A tyrosine sits among leucines and charged side chains on a helical face of the target, a DUF6966 domain-containing protein from Micromonospora. The binder facing it is a nanobody (VHH) of 122 residues.

Target sequence: MKNNADRLHNLLLEVAYVLRIDEPRWSSSVAGLGRRLDEAGTDRHVRQRVVRDILGLYRHGMGGFQDVVLQRDGAVLPEQQQLDRLRSALFEESRRQLAGEPL

Starting binder: DVQLVESGGGLVQPGGSLRLSCAASGFTFSHYIMGWFRQAPGKEREFIGAIMGLFDKKWYAYSEKGRFTISRDNSKNTLYLQMNSLRPEDTAVYYCAADKFSLLREDAIEYWGQGTLVTVSS

Folding the sequences together gives this model.
């Protein structure tokens, strides 16, 4: 049996870390969601609000979280692949937890 | 109380190997970024590498990852640094560190160990 709280927490941590140098504002936003998730503990109502706010990152249009490209001097960084995988995993885990499906 | 206690330091000849350990207590170990830093005499403390998440994602500061391997055992709350092919310039005090969403930014690290001395000398 897997702990859904641990998985979501760790995905937020990994996303924030990969963004820390080249997108510090996005990194800070994601880290803030992680702190809120920790503060929610096992309170389902507070936790659901955090999960909905995480999913909200994906509803923004042009210039939003999904459009972030890690680059330096016009060249895409190798970390971009990692960010792409982590963003997808974060979306899927957030959707799963909001649906209430046990893991 | 949170504690980080390094061990495994000592005197080793060039070309040798050491495995450092960092025993952690007082926090949910798997929720932290765990990192290694070192400080050579007269130099600033430098980042070596970090490990995080339930799947032990790893980052290394530079090419020394070929000689150094970071790992951890979440069931024992213990962080490790395997150091191979040691050189005299690896002589330093090695520190473990723990942080969460300050992301191991050195000036905001939540917890530091006391350090363990590694001396590489003929």
């Amino acid at each position: 049996m897997k702990n859904n709280a641990d998985r979501l927490h760790n995905l937020l941590l990994e996303v924030a870390y990969v963004l820390r140098i080249d997108e510090p504002r996005w990194s800070s936003s994601v880290a803030g969601l992680g702190r809120r998730l920790d503060e929610a503990g096992t309170d389902r109502h507070v936790r659901q609000r955090v999960v909905r706010d995480i999913l909200g990152l994906y509803r923004h249009g042009m210039g939003g979280f999904q459009d972030v490209v890690l680059q330096r001097d016009g060249a895409v960084l190798p970390e971009q692949q990692q960010l792409d995988r982590l963003r997808s995993a974060l979306f899927e885990e957030s959707r799963r937890q909001l649906a209430g499906e046990p893991l | 109380d949170v504690q980080l206690v390094e061990s495994g330091g000592g005197l080793v000849q060039p070309g040798g190997s050491l495995r450092l350990s960092c025993a952690a207590s007082g926090f949910t170990f798997s929720h932290y970024i765990m990192g290694w830093f070192r400080q050579a005499p007269g130099k600033e403390r430098e980042f070596i590498g970090a490990i995080m998440g339930l799947f032990d994602k790893k980052w290394y500061a530079y090419s020394e990852k070929g000689r150094f391997t970071i790992s951890r055992d979440n069931s024992k709350n213990t962080l490790y640094l395997q150091m191979n092919s040691l050189r005299p310039e690896d002589t330093a005090v090695y520190y473990c560190a723990a942080d969460k969403f300050s992301l191991l930014r050195e000036d905001a690290i939540e917890y530091w160990g006391q350090g363990t001395l590694v001396t590489v000398s003929s």

All structures and outcomes here come from computed predictions, not from measurement. Each step mutates the template, meaning the best design so far, and numbering runs sequentially along each chain rather than by an antibody scheme.

## Step 1: F101N

The binder's Phe101, in CDR3, lies against target His9, Leu12, Leu13, Ala31, Gly34 and Arg35, with a backbone hydrogen bond to Arg35. If F101N is introduced, predicted binding weakens sharply. The variant has no reliable placement on the target, probably because a small polar amide cannot replace a ring in this largely nonpolar pocket.

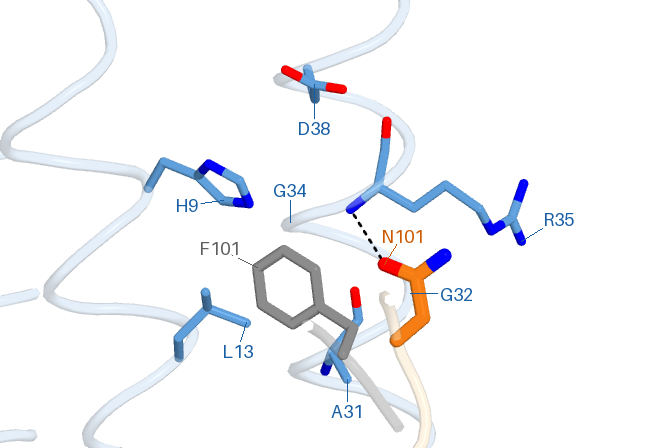
F101N, with the old side chain in gray, the new one in orange, and target residues including His9, Leu13 and Arg35 in blue. Each close-up shows one of several predicted models, with close polar atoms joined by dashes; the discussion ignores those that don't recur across predictions.

## Step 2: F101Y

F101Y adds a hydroxyl to the same ring, which lies between the target's Leu13 and Gly34. The model estimates that this diminishes binding. The bound arrangement is uncertain, but the pocket may have little room for a polar tip.

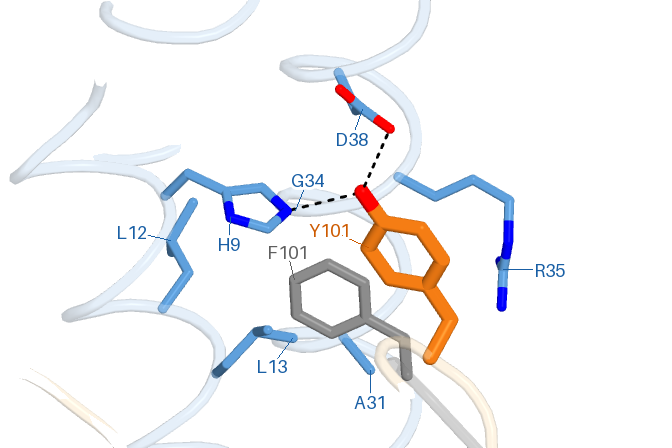
F101Y among target His9, Leu12, Leu13, Gly34 and Asp38.

## Step 3: S30A and S102R

These mutations replace two peripheral binder serines: Ser30 in CDR1 grazes target Asn10, and Ser102 in CDR3 grazes target Arg35. According to the prediction, the pair makes the binder worse at holding the target. No dependable pose emerges. An arginine near Arg35 could be repelled, but neither mutation is tested alone.

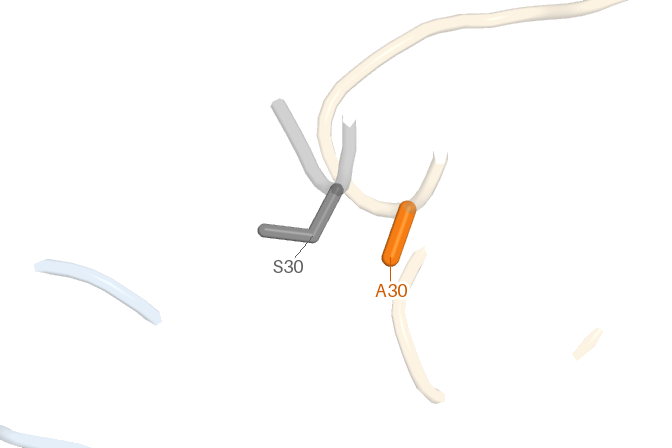
S30A, with no target residue close enough to be drawn.

## Step 4: W59Y

Trp59, in the binder's CDR2, rests on the target's Tyr17. Swap in W59Y and the design ends up a far stronger binder in the model. Tyr59 keeps the Tyr17 contact and also reaches target Val18, suggesting that the smaller ring settles more closely against the helix. This variant becomes the template.

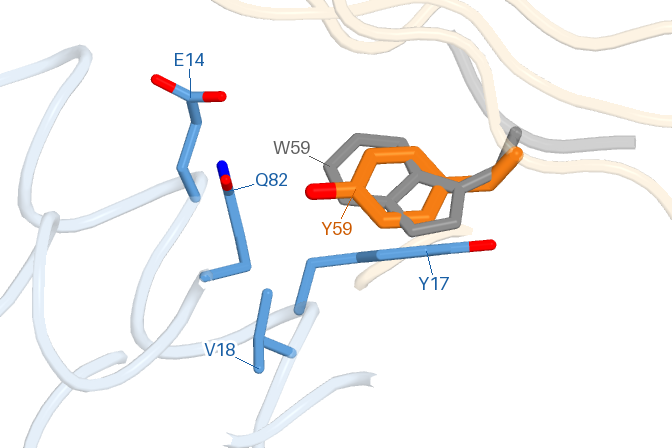
W59Y beside target Glu14, Tyr17, Val18 and Gln82.

## Step 5: L103I

The binder's Leu103, in CDR3, covers target Ala16 and Tyr17. The L103I mutant is expected to bind much less avidly than the template. Isoleucine retains both contacts and adds target Arg20, while binder Lys57 ends up near the like charge of target Arg85. The contacts hardly explain so large a loss, though branching next to the backbone may strain the loop.

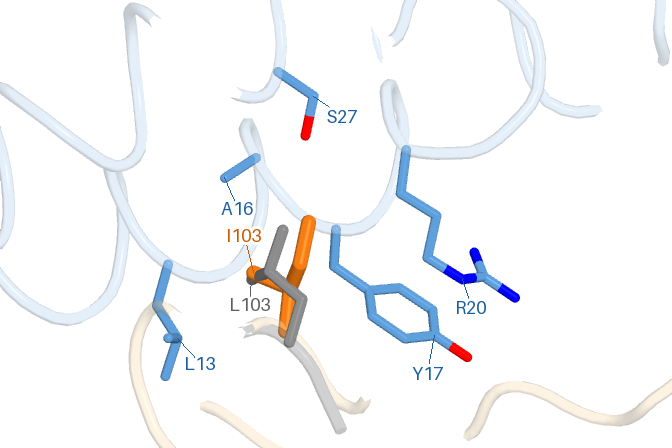
L103I near target Ala16, Tyr17 and Arg20.

## Step 6: H31R and K57L

In the template, His31 of CDR1 touches target Ala5 and His9, with backbone-mediated hydrogen bonds to Asp6 and His9. Lys57 of CDR2 only brushes target Glu14 and Gln82. Provided H31R and K57L are present, the binder's predicted hold tightens.

Arg31 forms salt bridges with target Asp6 and Asp38 and adds a hydrogen bond to His9. Leu57 sits against Glu14 and Gln82, and binder Lys100 now touches His9. Better charge pairing and closer packing could both contribute, so neither mutation takes sole credit. Both enter the template.

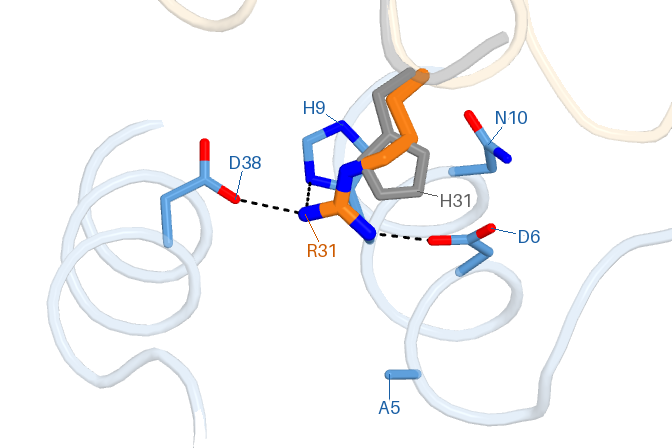
H31R with target Asp6, His9 and Asp38.

## Step 7: F101Y

F101Y now goes into the updated template, where Phe101 still fills the pocket lined by target Leu12, Leu13 and Ala31. If the hydroxyl is added here, computed binding falls steeply. Tyr101 hydrogen-bonds to target His9 and the Gly34 backbone but leaves Leu12 and Ala31. Binder Arg31 loses a hydrogen bond to His9, Lys100 its contact there, and Ile33 its contact with Leu13. The new polar bonds apparently cannot repay the disturbed fit.

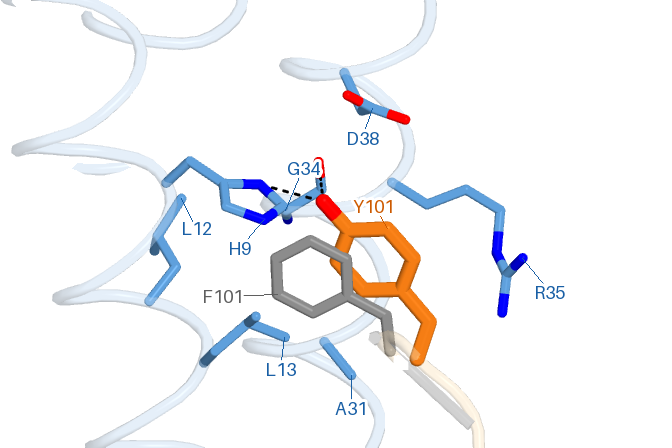
F101Y with target His9, Leu12, Ala31 and Gly34.

## Step 8: T28W and A50W

The binder's Thr28, in CDR1, has no lasting target contact, and Ala50, in CDR2, just reaches target Tyr17. The model estimates that two tryptophans here greatly diminish binding. Trp28 touches and hydrogen-bonds to target Asp6, whereas Trp50 still only skims Tyr17. Binder Ile33 loses Tyr17, Leu57 loses target Glu14, and Arg31 loses a hydrogen bond to target His9. Bulk at either position may displace established contacts.

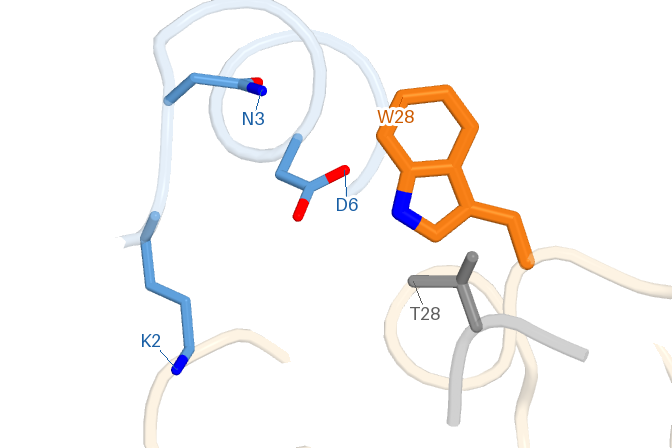
T28W near target Lys2, Asn3 and Asp6.

## Step 9: R31H and S102P

Binder Arg31 bridges target Asp6 and Asp38, while Ser102 lies at the edge of target Arg35. According to the prediction, R31H with S102P makes the binder far worse at holding the target. The model cannot place it with confidence. Histidine would probably forfeit the salt bridges and proline could distort CDR3, but their effects cannot be separated.

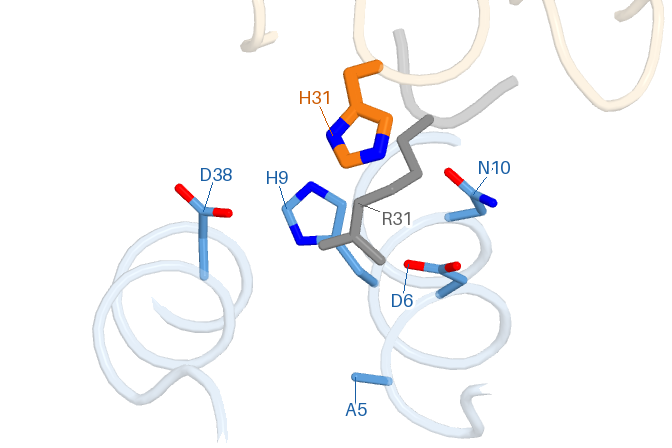
R31H beside target Asp6, His9 and Asp38.

## Step 10: L103R

Binder Leu103 supplies a compact nonpolar surface for target Ala16 and Tyr17. Swap in L103R and the modelled result is a much weaker binder, with no trustworthy pose. A long, charged side chain seems ill suited to this patch. Together with the isoleucine result, this suggests that leucine's shape matters as well as its hydrophobicity.

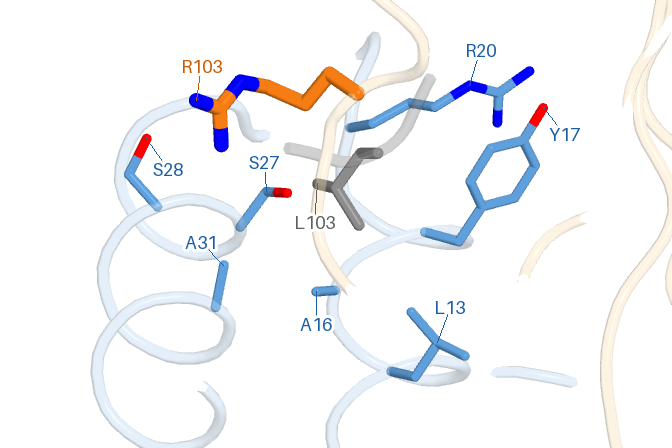
L103R among target Ala16, Tyr17, Arg20 and Ser27.

## Step 11: L54W and K100Y

The template's Leu54, in CDR2, contacts target Met1, Arg7, Asn10 and Leu11 and makes a backbone hydrogen bond to Glu14. Its Lys100, in CDR3, touches target His9 and pairs with Asp38. The double mutant is predicted to bind far less avidly than the template. Its contacts are unresolved. Tyrosine cannot keep the salt bridge and tryptophan may crowd the helix, so either could be responsible.

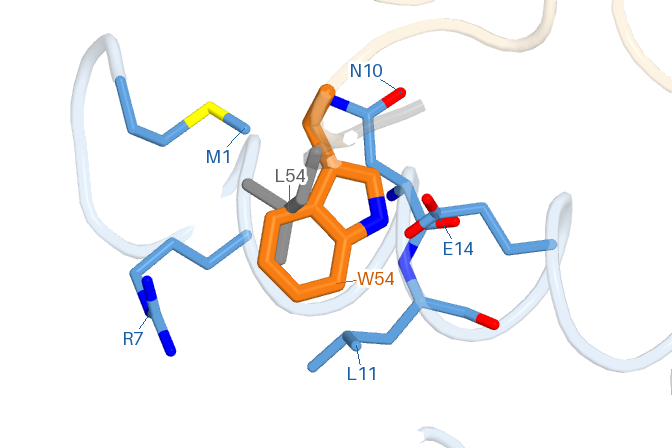
L54W laid onto the template's pose, near target Arg7, Asn10 and Leu11.

## Step 12: L54W and Y59W

Here the binder's Leu54, beside target Asn10 and Leu11, changes along with Tyr59, which spans target Tyr17 and Val18. With both tryptophans present, the computed hold loosens greatly, and no convincing pose remains. Step 4 suggests that restoring Trp59 is costly, leaving the share of L54W unknown.

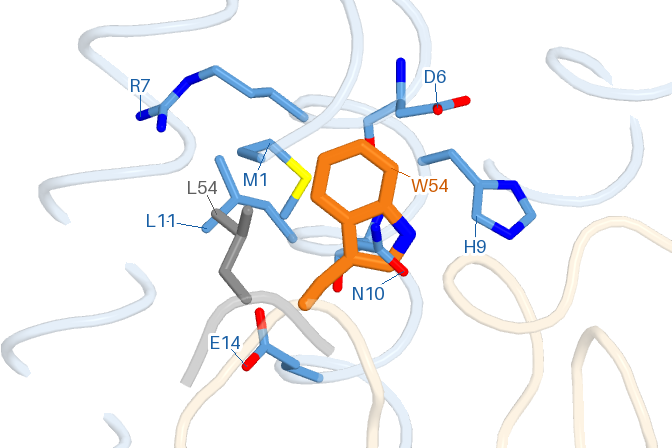
L54W superimposed on the template's pose, with target Met1, Arg7, Asn10 and Glu14.

## Step 13: L54W and F101Y

This pair alters binder Leu54, next to target Leu11, and Phe101, in the pocket by target Leu12 and Ala31. If both mutations are introduced, predicted binding weakens severely. Trp54 meets target Lys2, Arg7 and Asn10 but gives up Leu11 and the backbone bond to Glu14. Tyr101 hydrogen-bonds to target His9 and Asp38 yet again leaves Leu12 and Ala31, and binder Arg31 loses its hydrogen bonds to His9. F101Y alone is very costly in this template and could account for the result.

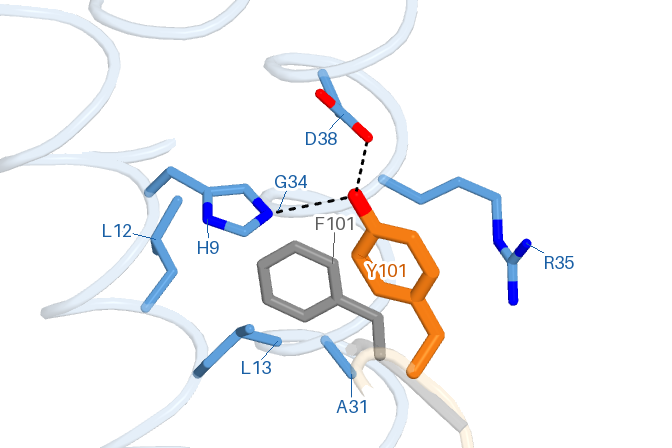
F101Y with target His9, Leu13, Arg35 and Asp38.

## Step 14: M52K

Met52, in the binder's CDR2, leans on target Tyr17. The model estimates that M52K diminishes binding drastically. It finds no settled pose, despite the opposite charge of nearby target Glu14. Burying lysine's charge may cost more than any pairing returns.

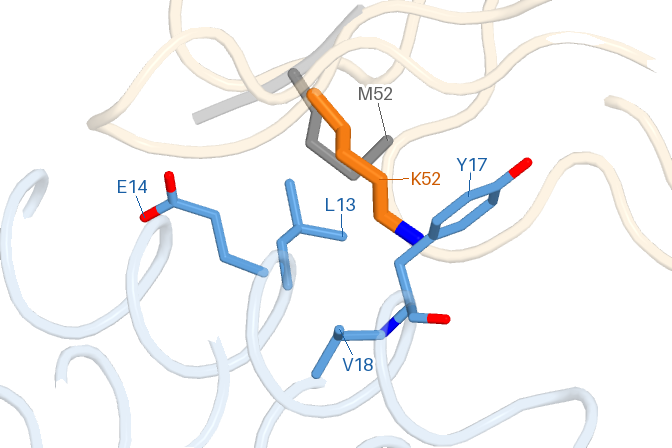
M52K laid onto the template's pose, near target Leu13, Glu14 and Tyr17.

## Step 15: I33M

The binder's Ile33, in CDR1, sits against target Leu13 and Tyr17. According to the prediction, I33M leaves the binder much worse at holding the target. Methionine touches the same residues, so the contacts do not explain the loss. The stiffer, branched isoleucine may simply fit better.

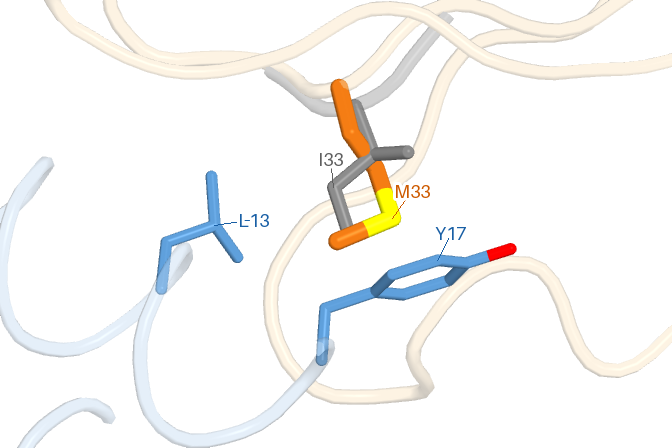
I33M beside target Leu13 and Tyr17.

## Step 16: M52R

This mutation puts arginine where binder Met52 meets target Tyr17. Swap in M52R and the design is expected to be a far weaker binder. Its position on the target is uncertain. As with lysine, a long, positive side chain appears hard to accommodate here.

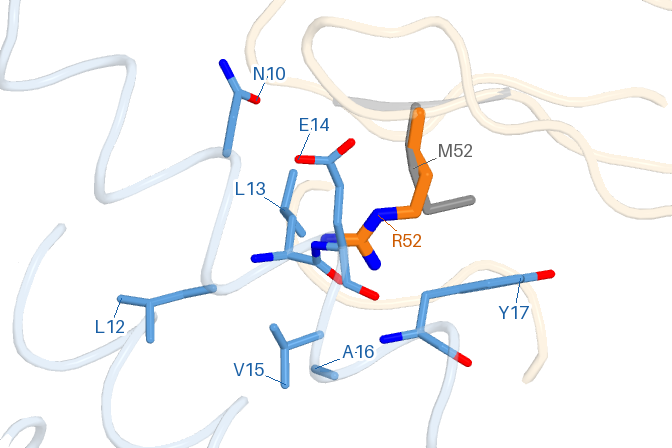
M52R superimposed on the template's pose, with target Asn10, Leu13, Glu14 and Tyr17.

## Step 17: M52T

M52T replaces the same methionine, and its contact with target Tyr17, with a short side chain bearing a hydroxyl. The mutant is predicted to bind more avidly than the template. Thr52 touches and hydrogen-bonds to target Glu14, and binder Gly53 adds a backbone bond to it, although Leu57 loses its contact there. Binder Ala50 and Leu104 now rest on Tyr17. The smaller residue probably lets the loops close in while giving the glutamate a polar partner. M52T is kept.

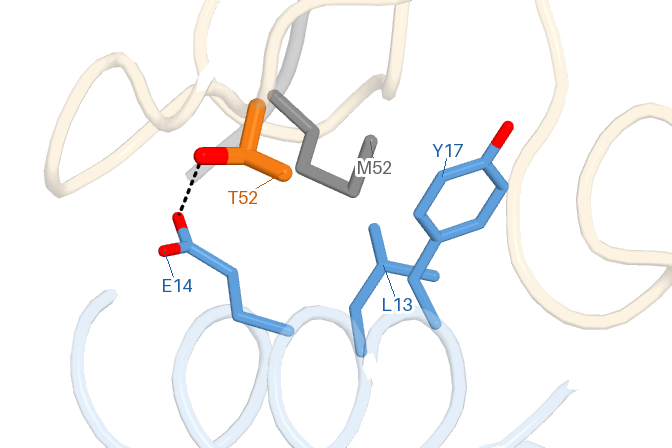
M52T with target Leu13, Glu14 and Tyr17.

## What the predictions favor

The best design overall carries H31R, M52T, K57L and W59Y. It is predicted to bind far better than the start, with a confidently modelled interface.

Final binder: DVQLVESGGGLVQPGGSLRLSCAASGFTFSRYIMGWFRQAPGKEREFIGAITGLFDLKYYAYSEKGRFTISRDNSKNTLYLQMNSLRPEDTAVYYCAADKFSLLREDAIEYWGQGTLVTVSS

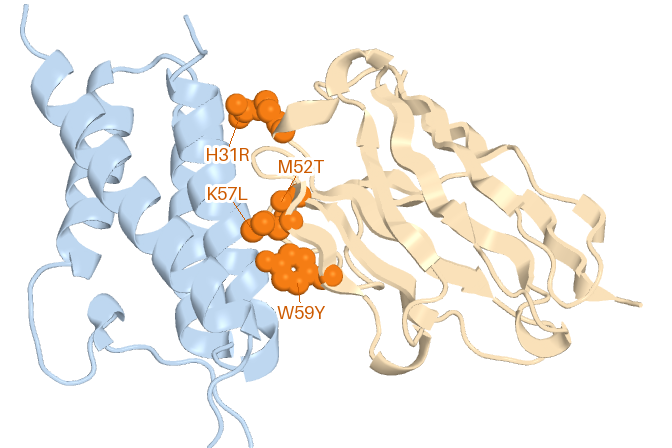
The whole final complex, with the target pale blue, the binder pale orange, and side chains that differ from the start as orange spheres.

The predictions favor a closely fitted nonpolar core. Binder position 101 wants phenylalanine in the pocket formed by target His9, Leu12, Leu13, Ala31, Gly34 and Arg35. Target Tyr17 is best surrounded by binder Ile33, Tyr59 and Leu103, each preferred over a chemically similar alternative, with Ala50 and Leu104 completing the cluster.

Around that core, the target's acidic residues take different partners. Asp6 and Asp38 pair with binder Arg31, and Asp38 also with Lys100. Target Glu14 favors a short, neutral hydrogen-bond donor at binder position 52, supported by the backbone of residues 53 to 55. Nearby, binder Leu54, Phe55 and Leu57 together cover target Leu11, Gln82 and Leu86. The preferences at binder positions 31, 54, 57 and 100 are less certain because they rest on paired mutations.

The predictions argue against polar groups at binder position 101, long positive side chains at 52 or 103, and tryptophan at 59. Every variant adding tryptophan elsewhere also fares poorly, though always alongside another mutation. A new hydrogen bond appears to be a poor trade when it costs the packing in the target's nonpolar pocket.